# Shaping a nanobody against a translation initiation inhibitor

The surface this nanobody covers combines helices with neighboring loops, and mixes charged side chains with aromatic rings. It belongs to a translation initiation inhibitor from Gammaproteobacteria.

Target sequence: MLRHYNEPTLGIPSFPGSHLVMDDHYIYLSGLTAADLPDGAALLGDIRAETHQIMEYLSRLLAHAECTLDDSVRVDVHLTDLALQADFDAVYARWFSAPFYPTRTCTVSPQLAGGASVEVTLMARRPQQR

Starting nanobody: QVQLVESGGGLVQAGGSLRLSCAASGFTVSTATMAWYRQAPGKQRELVAAINKYGDLSYADFVKGRFTISRGNAKNTVYLQMNSLSVEDTAVYYCATIIPGAGLPNEEYWGQGTQVTVSS

This is the structural model for those sequences.
Amino acid sequence: MLRHYNEPTLGIPSFPGSHLVMDDHYIYLSGLTAADLPDGAALLGDIRAETHQIMEYLSRLLAHAECTLDDSVRVDVHLTDLALQADFDAVYARWFSAPFYPTRTCTVSPQLAGGASVEVTLMARRPQQR
Amino acid sequence: QVQLVESGGGLVQAGGSLRLSCAASGFTVSTATMAWYRQAPGKQRELVAAINKYGDLSYADFVKGRFTISRGNAKNTVYLQMNSLSVEDTAVYYCATIIPGAGLPNEEYWGQGTQVTVSS
């Protein structure tokens, strides 16, 4: 059964997309930047703060589907500069149970919406026996 | 209250075996990631083995097939079977758990450690 969900604290998406879509097996999250988050404008340019807030909201979205970030199967990361990756990873890793990380691609995007330094897109697996 | 209590350490000759146990309380081991770490004097703590809620296993390269992590869900306990021990395995072995949170970074909890000493 296909379901759509928009997180009330994030407001209505400014583009034609949903925060979360889920089918019977998987959860699909739209990419998030700090510019999408409440009070996120104050964080722009601080990669550690941007990352923390993005991961917090991704975790909240997954909780709506009774999942955690440890249920993640795929993550796509877009940074404006690869020099930011070490600082991004230092915060990002705290949200998973090492060494069991989801699959990941990390690439450079010359510009991200709202002037953000990072965007994170995530897909997770729904629990089958809960 | 999350609590982890290690046991089974001791003195053993090189080539010998030990089984470490980690009794857990305050959470269910089958719902968490459980890991064994070790720390030798003057060295950084390093991962030895881990098991997640799905039953996936991970071992450090230095284990080389000699150790096996498992859990006994009925006893809420995690084990580390250590075979073919060498002097380089001498360390304090720690049990750790990572408890997932909603909207918060995962929380790490640690036991007190159990000493493993391998004599040549």

Every structure and outcome here is predicted, and none comes from a binding measurement. Residues are numbered sequentially along each chain, not by an antibody scheme. All mutations are in the nanobody, and each mutant is compared with the parent sequence, the best design so far.

## T33N/L57W

Thr33 in CDR1 rests against target Ser97 and Phe100, while Leu57 in CDR2 only grazes that phenylalanine. What do asparagine and tryptophan do here?

Result: The mutant ranks worse. Asn33 hydrogen-bonds to target Asp70 and Ser97 but leaves Phe100, and Trp57 adds no contact. The lost packing may outweigh the new bonds.

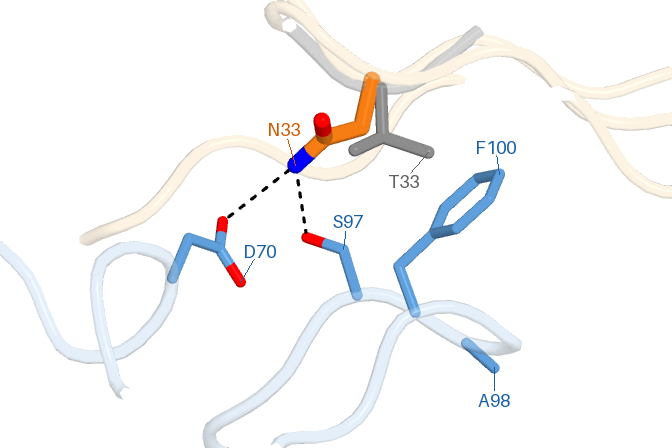
T33N near target Asp70, Ser97 and Phe100, with the old side chain gray, the new one orange and target residues blue. The close-ups each come from a single predicted structure, whose polar contacts are dashed; a bond that most other predictions lack is treated as absent in the text.

## G103S/N106W

In CDR3, the Gly103 backbone hydrogen-bonds to target Ser59. Asn106 bonds to target Ser97 and the backbones of Arg94 and Phe96. How do larger residues fare?

Result: The pair is computed to be unfavorable. Trp106 lies against target Thr68, Leu69, Asp70 and Trp95, bonding to the last one's backbone. However, the original bonds vanish and binder Pro105 loses target His52 and Arg94, suggesting a displaced loop.

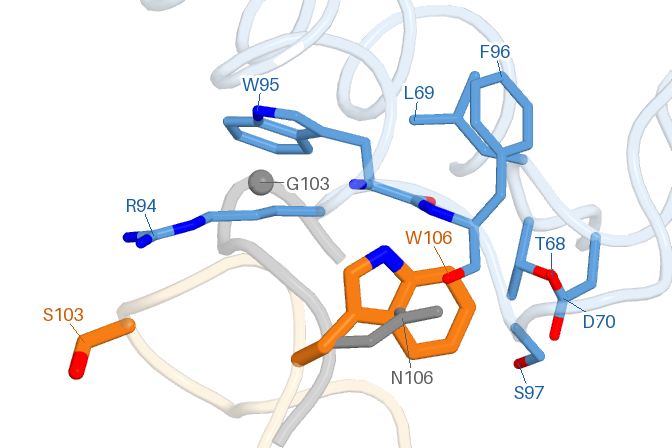
N106W and G103S, with target Thr68 to Asp70 and Arg94 to Ser97.

## S58F

Ser58 in CDR2 touches target Phe100. Does giving it an aromatic ring matter?

Result: The ranking is essentially unchanged, so serine stays. Phe58 also reaches target Pro99, with no evident benefit.

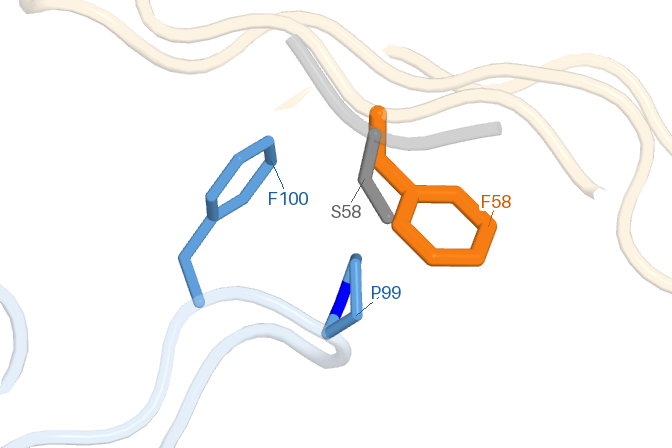
S58F beside target Pro99 and Phe100.

## T33S

Thr33 contacts target Ser97 and Phe100. What happens when serine keeps its hydroxyl but drops its methyl group?

Result: The mutant ties with the parent sequence and is set aside. Ser33 only skims the target loop, so threonine's packing seems to contribute little, and its loss alone probably does not explain T33N/L57W.

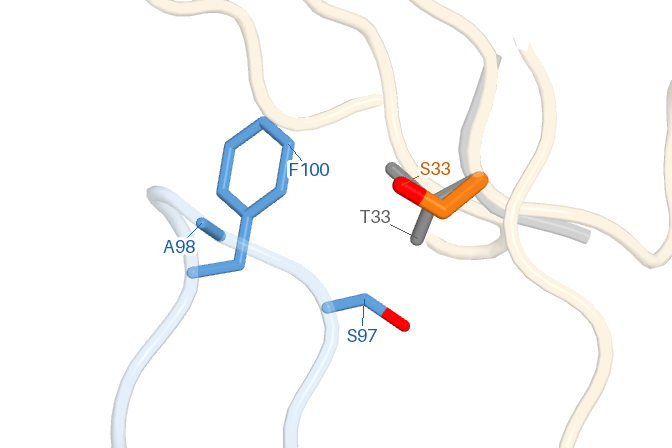
T33S beside target Ser97, Ala98 and Phe100.

## G103W/P105W

Gly103 bonds to target Ser59, and Pro105 nestles against target His52, Arg94 and Trp95. How does CDR3 respond to two tryptophans?

Result: It ranks worse in this form. Trp103 meets target Glu56 and Arg60 but gives up the Ser59 bond, and Trp105 lacks the His52 contact. The rings may be too bulky to sit close to the helix.

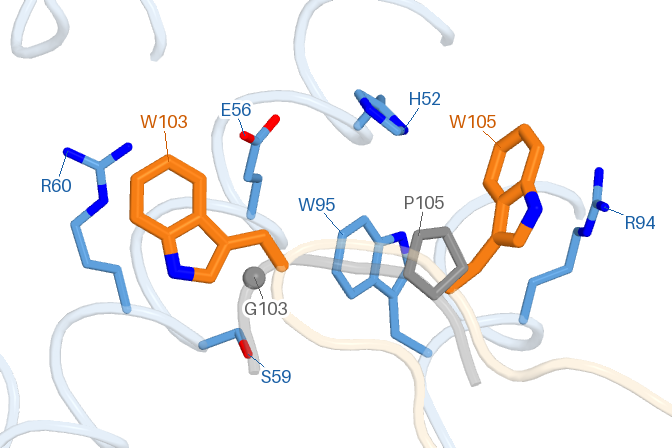
P105W and G103W, with target His52, Glu56, Ser59, Arg60 and Trp95.

## I98T

Ile98 in CDR3 leans on target Ser97. What follows from a smaller, polar threonine?

Result: The mutation is computed to be strongly favorable and enters the parent sequence. Thr98 keeps the packing and adds a hydrogen bond to Ser97, while the binder's Gly101 backbone gains one to target Ser59. A hydroxyl likely suits the serine better than bare hydrocarbon does.

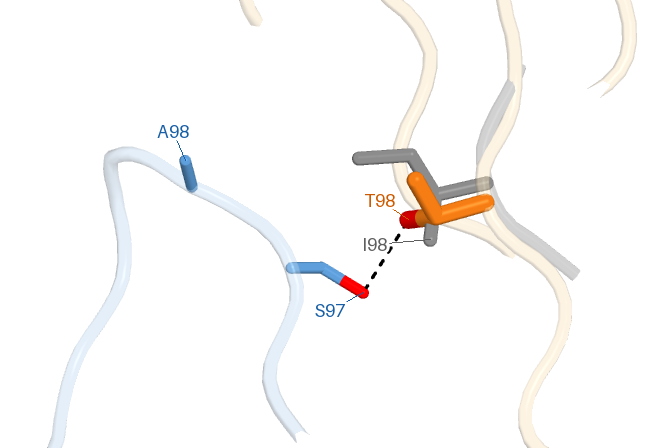
I98T beside target Ser97 and Ala98.

## A50S/N52R

In CDR2, Ala50 touches target Pro99 and Phe100, and Asn52 meets the same phenylalanine. What is the effect of adding a hydroxyl and a positive charge?

Result: This mutant ranks far worse. Arg52 bonds to the backbone of target Asp70 and binder Tyr54 gains packing, but Ser50 loses Pro99. Burying these polar groups beside a hydrophobic patch may be costly, though neither mutation is tested alone.

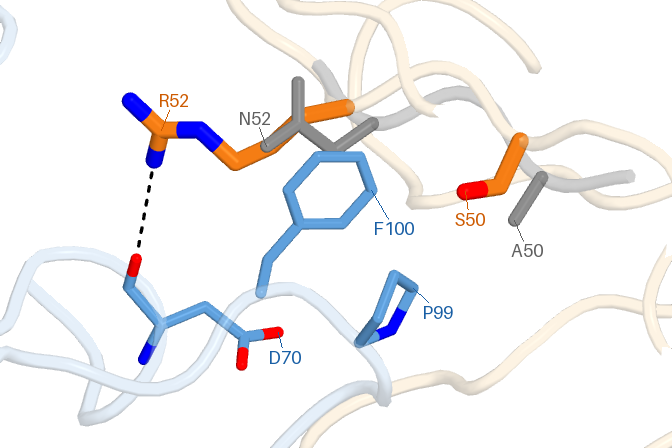
A50S and N52R, with target Asp70, Pro99 and Phe100.

## S58Y/N106M

Ser58 borders target Phe100, while Asn106 packs and hydrogen-bonds along target Arg94 to Ser97. How do tyrosine and methionine compare?

Result: The pair is computed to be about neutral and is not kept. Tyr58 adds target Pro99. Met106 retains the backbone bond to target Arg94 and lies against Asp70, Trp95 and Phe96, so packing may offset the lost side-chain bonds.

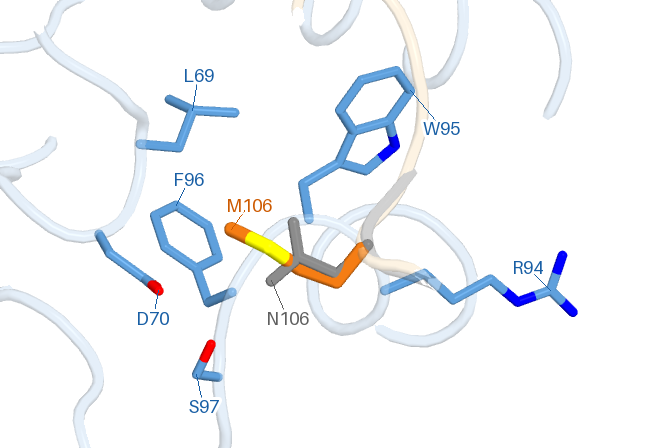
N106M among target Asp70 and Arg94 to Ser97.

## S58A/L104Y

Ser58 contacts target Phe100, and Leu104 in CDR3 just brushes target Trp95. What if the first shrinks and the second grows?

Result: The combination is computed to be unfavorable. Ala58 keeps its contact and Tyr104 settles against target His52, Val91 and Trp95, but binder Gly101 and Gly103 lose their bonds to Ser59. Making room for tyrosine may pull the loop out of position.

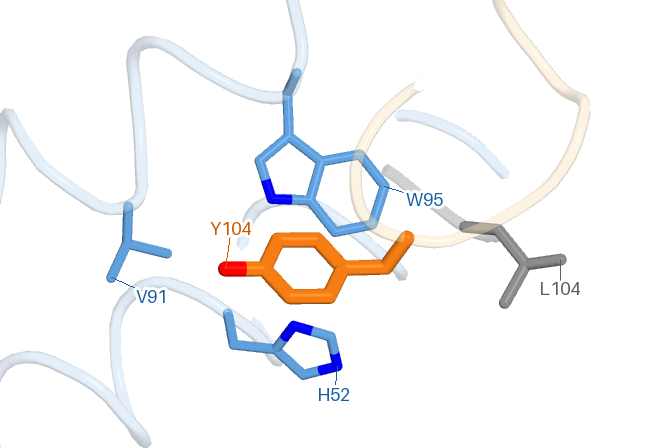
L104Y with target His52, Val91 and Trp95.

## A102V/L104V

Ala102 in CDR3 lightly touches target Ser59 and Ala63, as Leu104 does target Trp95. Where does valine at both positions leave the design?

Result: It ranks better and becomes the parent sequence. Val102 fits against target Arg60 and Ala63, while Val104 remains peripheral. Added packing on the helix is a plausible reason, although the two mutations are not separated.

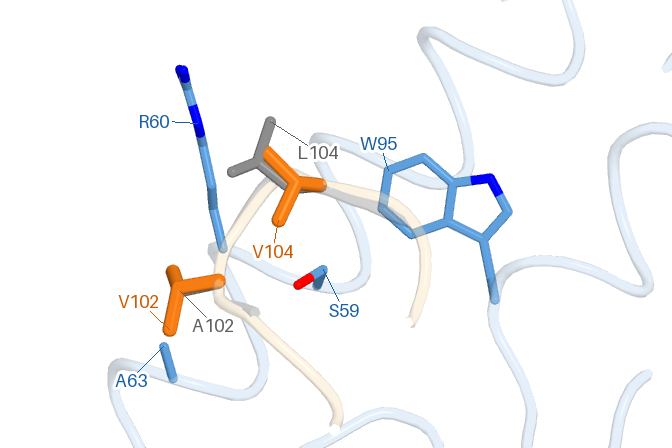
A102V and L104V, with target Ser59, Arg60, Ala63 and Trp95.

## G101R/V104L

Gly101 now makes only glancing contact with target Ser59, and Val104 with target Trp95. What comes of introducing arginine and restoring leucine?

Result: The pair is computed to be favorable, and both are carried forward. Neither residue engages the target more closely. Elsewhere, binder Thr98 regains a bond to target Ser97 that had lapsed, and Asn106 loses its packing against target Phe96. The contacts do not clearly explain the gain.

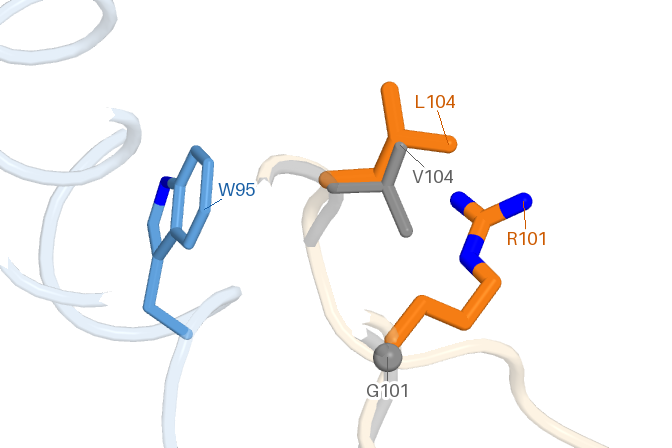
G101R and V104L, with target Trp95.

## G103E/N106G

Gly103 holds target Ser59 through its backbone, and Asn106 bonds to target Arg94, Phe96 and Ser97. What if one gains an acidic side chain and the other loses its own?

Result: The change is computed to be strongly unfavorable. Glu103 forms a salt bridge with target Arg60 but approaches the like-charged Glu56 and loses Ser59. Gly106 keeps only the Arg94 bond, and binder Thr98 loses its bond to Ser97. Repulsion and missing hydrogen bonds probably both contribute.

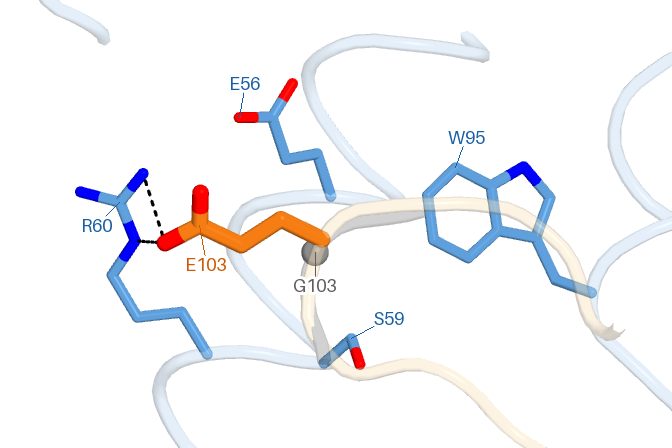
G103E with target Glu56, Ser59 and Arg60.

## N52I/G103K

Asn52 adjoins target Phe100, and Gly103 bonds to target Ser59. How do a hydrophobic isoleucine and a positive lysine perform?

Result: The mutant ranks far worse. Ile52 still meets Phe100. Lys103 lies against target Glu56 and the like-charged Arg60, and the Ser59 bond shifts to binder Val102. With opposite target charges side by side, either charge at position 103 may meet repulsion.

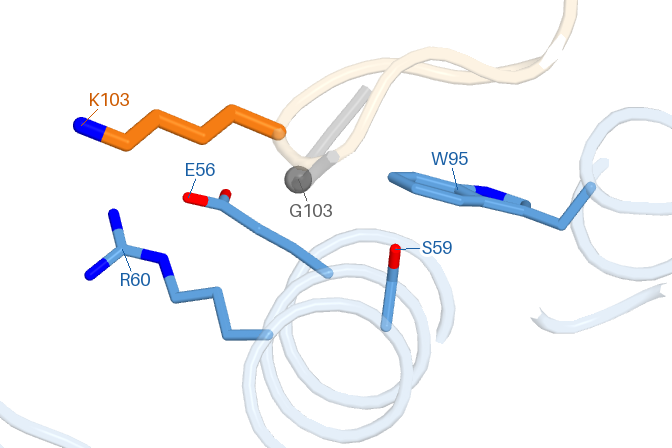
G103K with target Glu56, Ser59 and Arg60.

## I51L

Ile51 in CDR2 scarcely reaches target Phe100. Does leucine's different branching count?

Result: The ranking holds about level, and isoleucine remains. Leu51 is equally marginal to the interface, which likely explains the indifference.

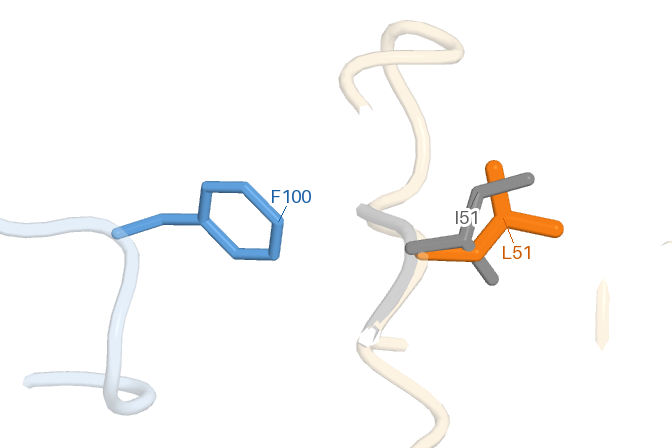
I51L near target Phe100.

## D56L/P105M

Asp56 in CDR2 flanks target Phe100, and Pro105 contacts target His52, Arg94 and Trp95. What do two flexible hydrophobic residues bring?

Result: Together they rank worse. Both keep the same partners, but binder Asn106 no longer rests on Trp95. Losing proline's rigidity may loosen CDR3, though D56L could also be responsible.

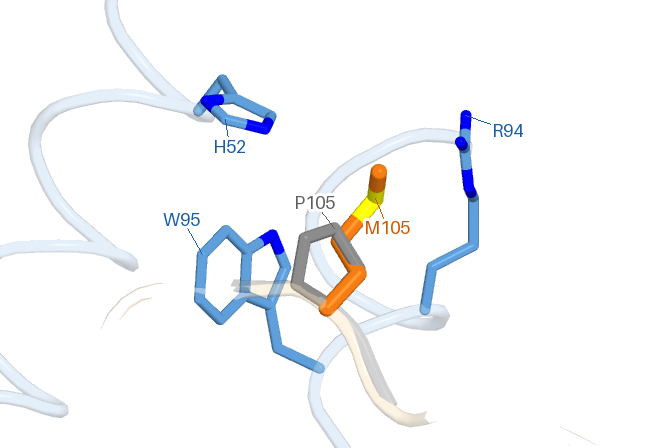
P105M with target His52, Arg94 and Trp95.

## I98T/G101R/A102V

The best design carries these three CDR3 mutations. It ranks far better than the start, and its interface is predicted with confidence.

Final nanobody: QVQLVESGGGLVQAGGSLRLSCAASGFTVSTATMAWYRQAPGKQRELVAAINKYGDLSYADFVKGRFTISRGNAKNTVYLQMNSLSVEDTAVYYCATTIPRVGLPNEEYWGQGTQVTVSS

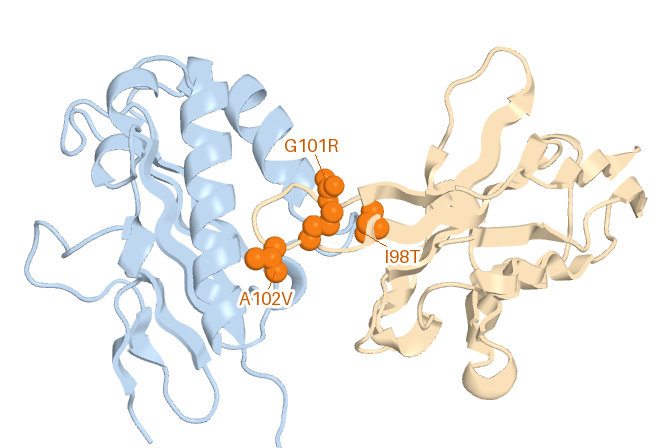
The final complex, with the target pale blue, the binder pale orange and side chains that differ from the start as orange spheres.

The predictions favor a CDR3 with small, polar threonine at 98, facing target Ser97, and compact, hydrophobic valine at 102, against target Arg60 and Ala63. Gly103 supplies a backbone bond to target Ser59, Pro105 packs between helices, and Asn106 bonds along the target loop, although methionine is tolerated there alongside S58Y. The role of Arg101 is unclear.

Outside CDR3, the favored design surrounds target Pro99 and Phe100 with modestly sized side chains at 33, 47, 50, 52, 56 and 58. Binder Lys53 and Tyr54 engage target Asp71 through a salt bridge and a hydrogen bond, though neither is varied.

The predictions discourage replacing Gly103 or Pro105, placing large rings at 104 or 106, and adding polarity and charge at 50 and 52, with the caution that all these lessons come from paired mutations. New contacts tend not to pay when they cost CDR3 its backbone hydrogen bonds.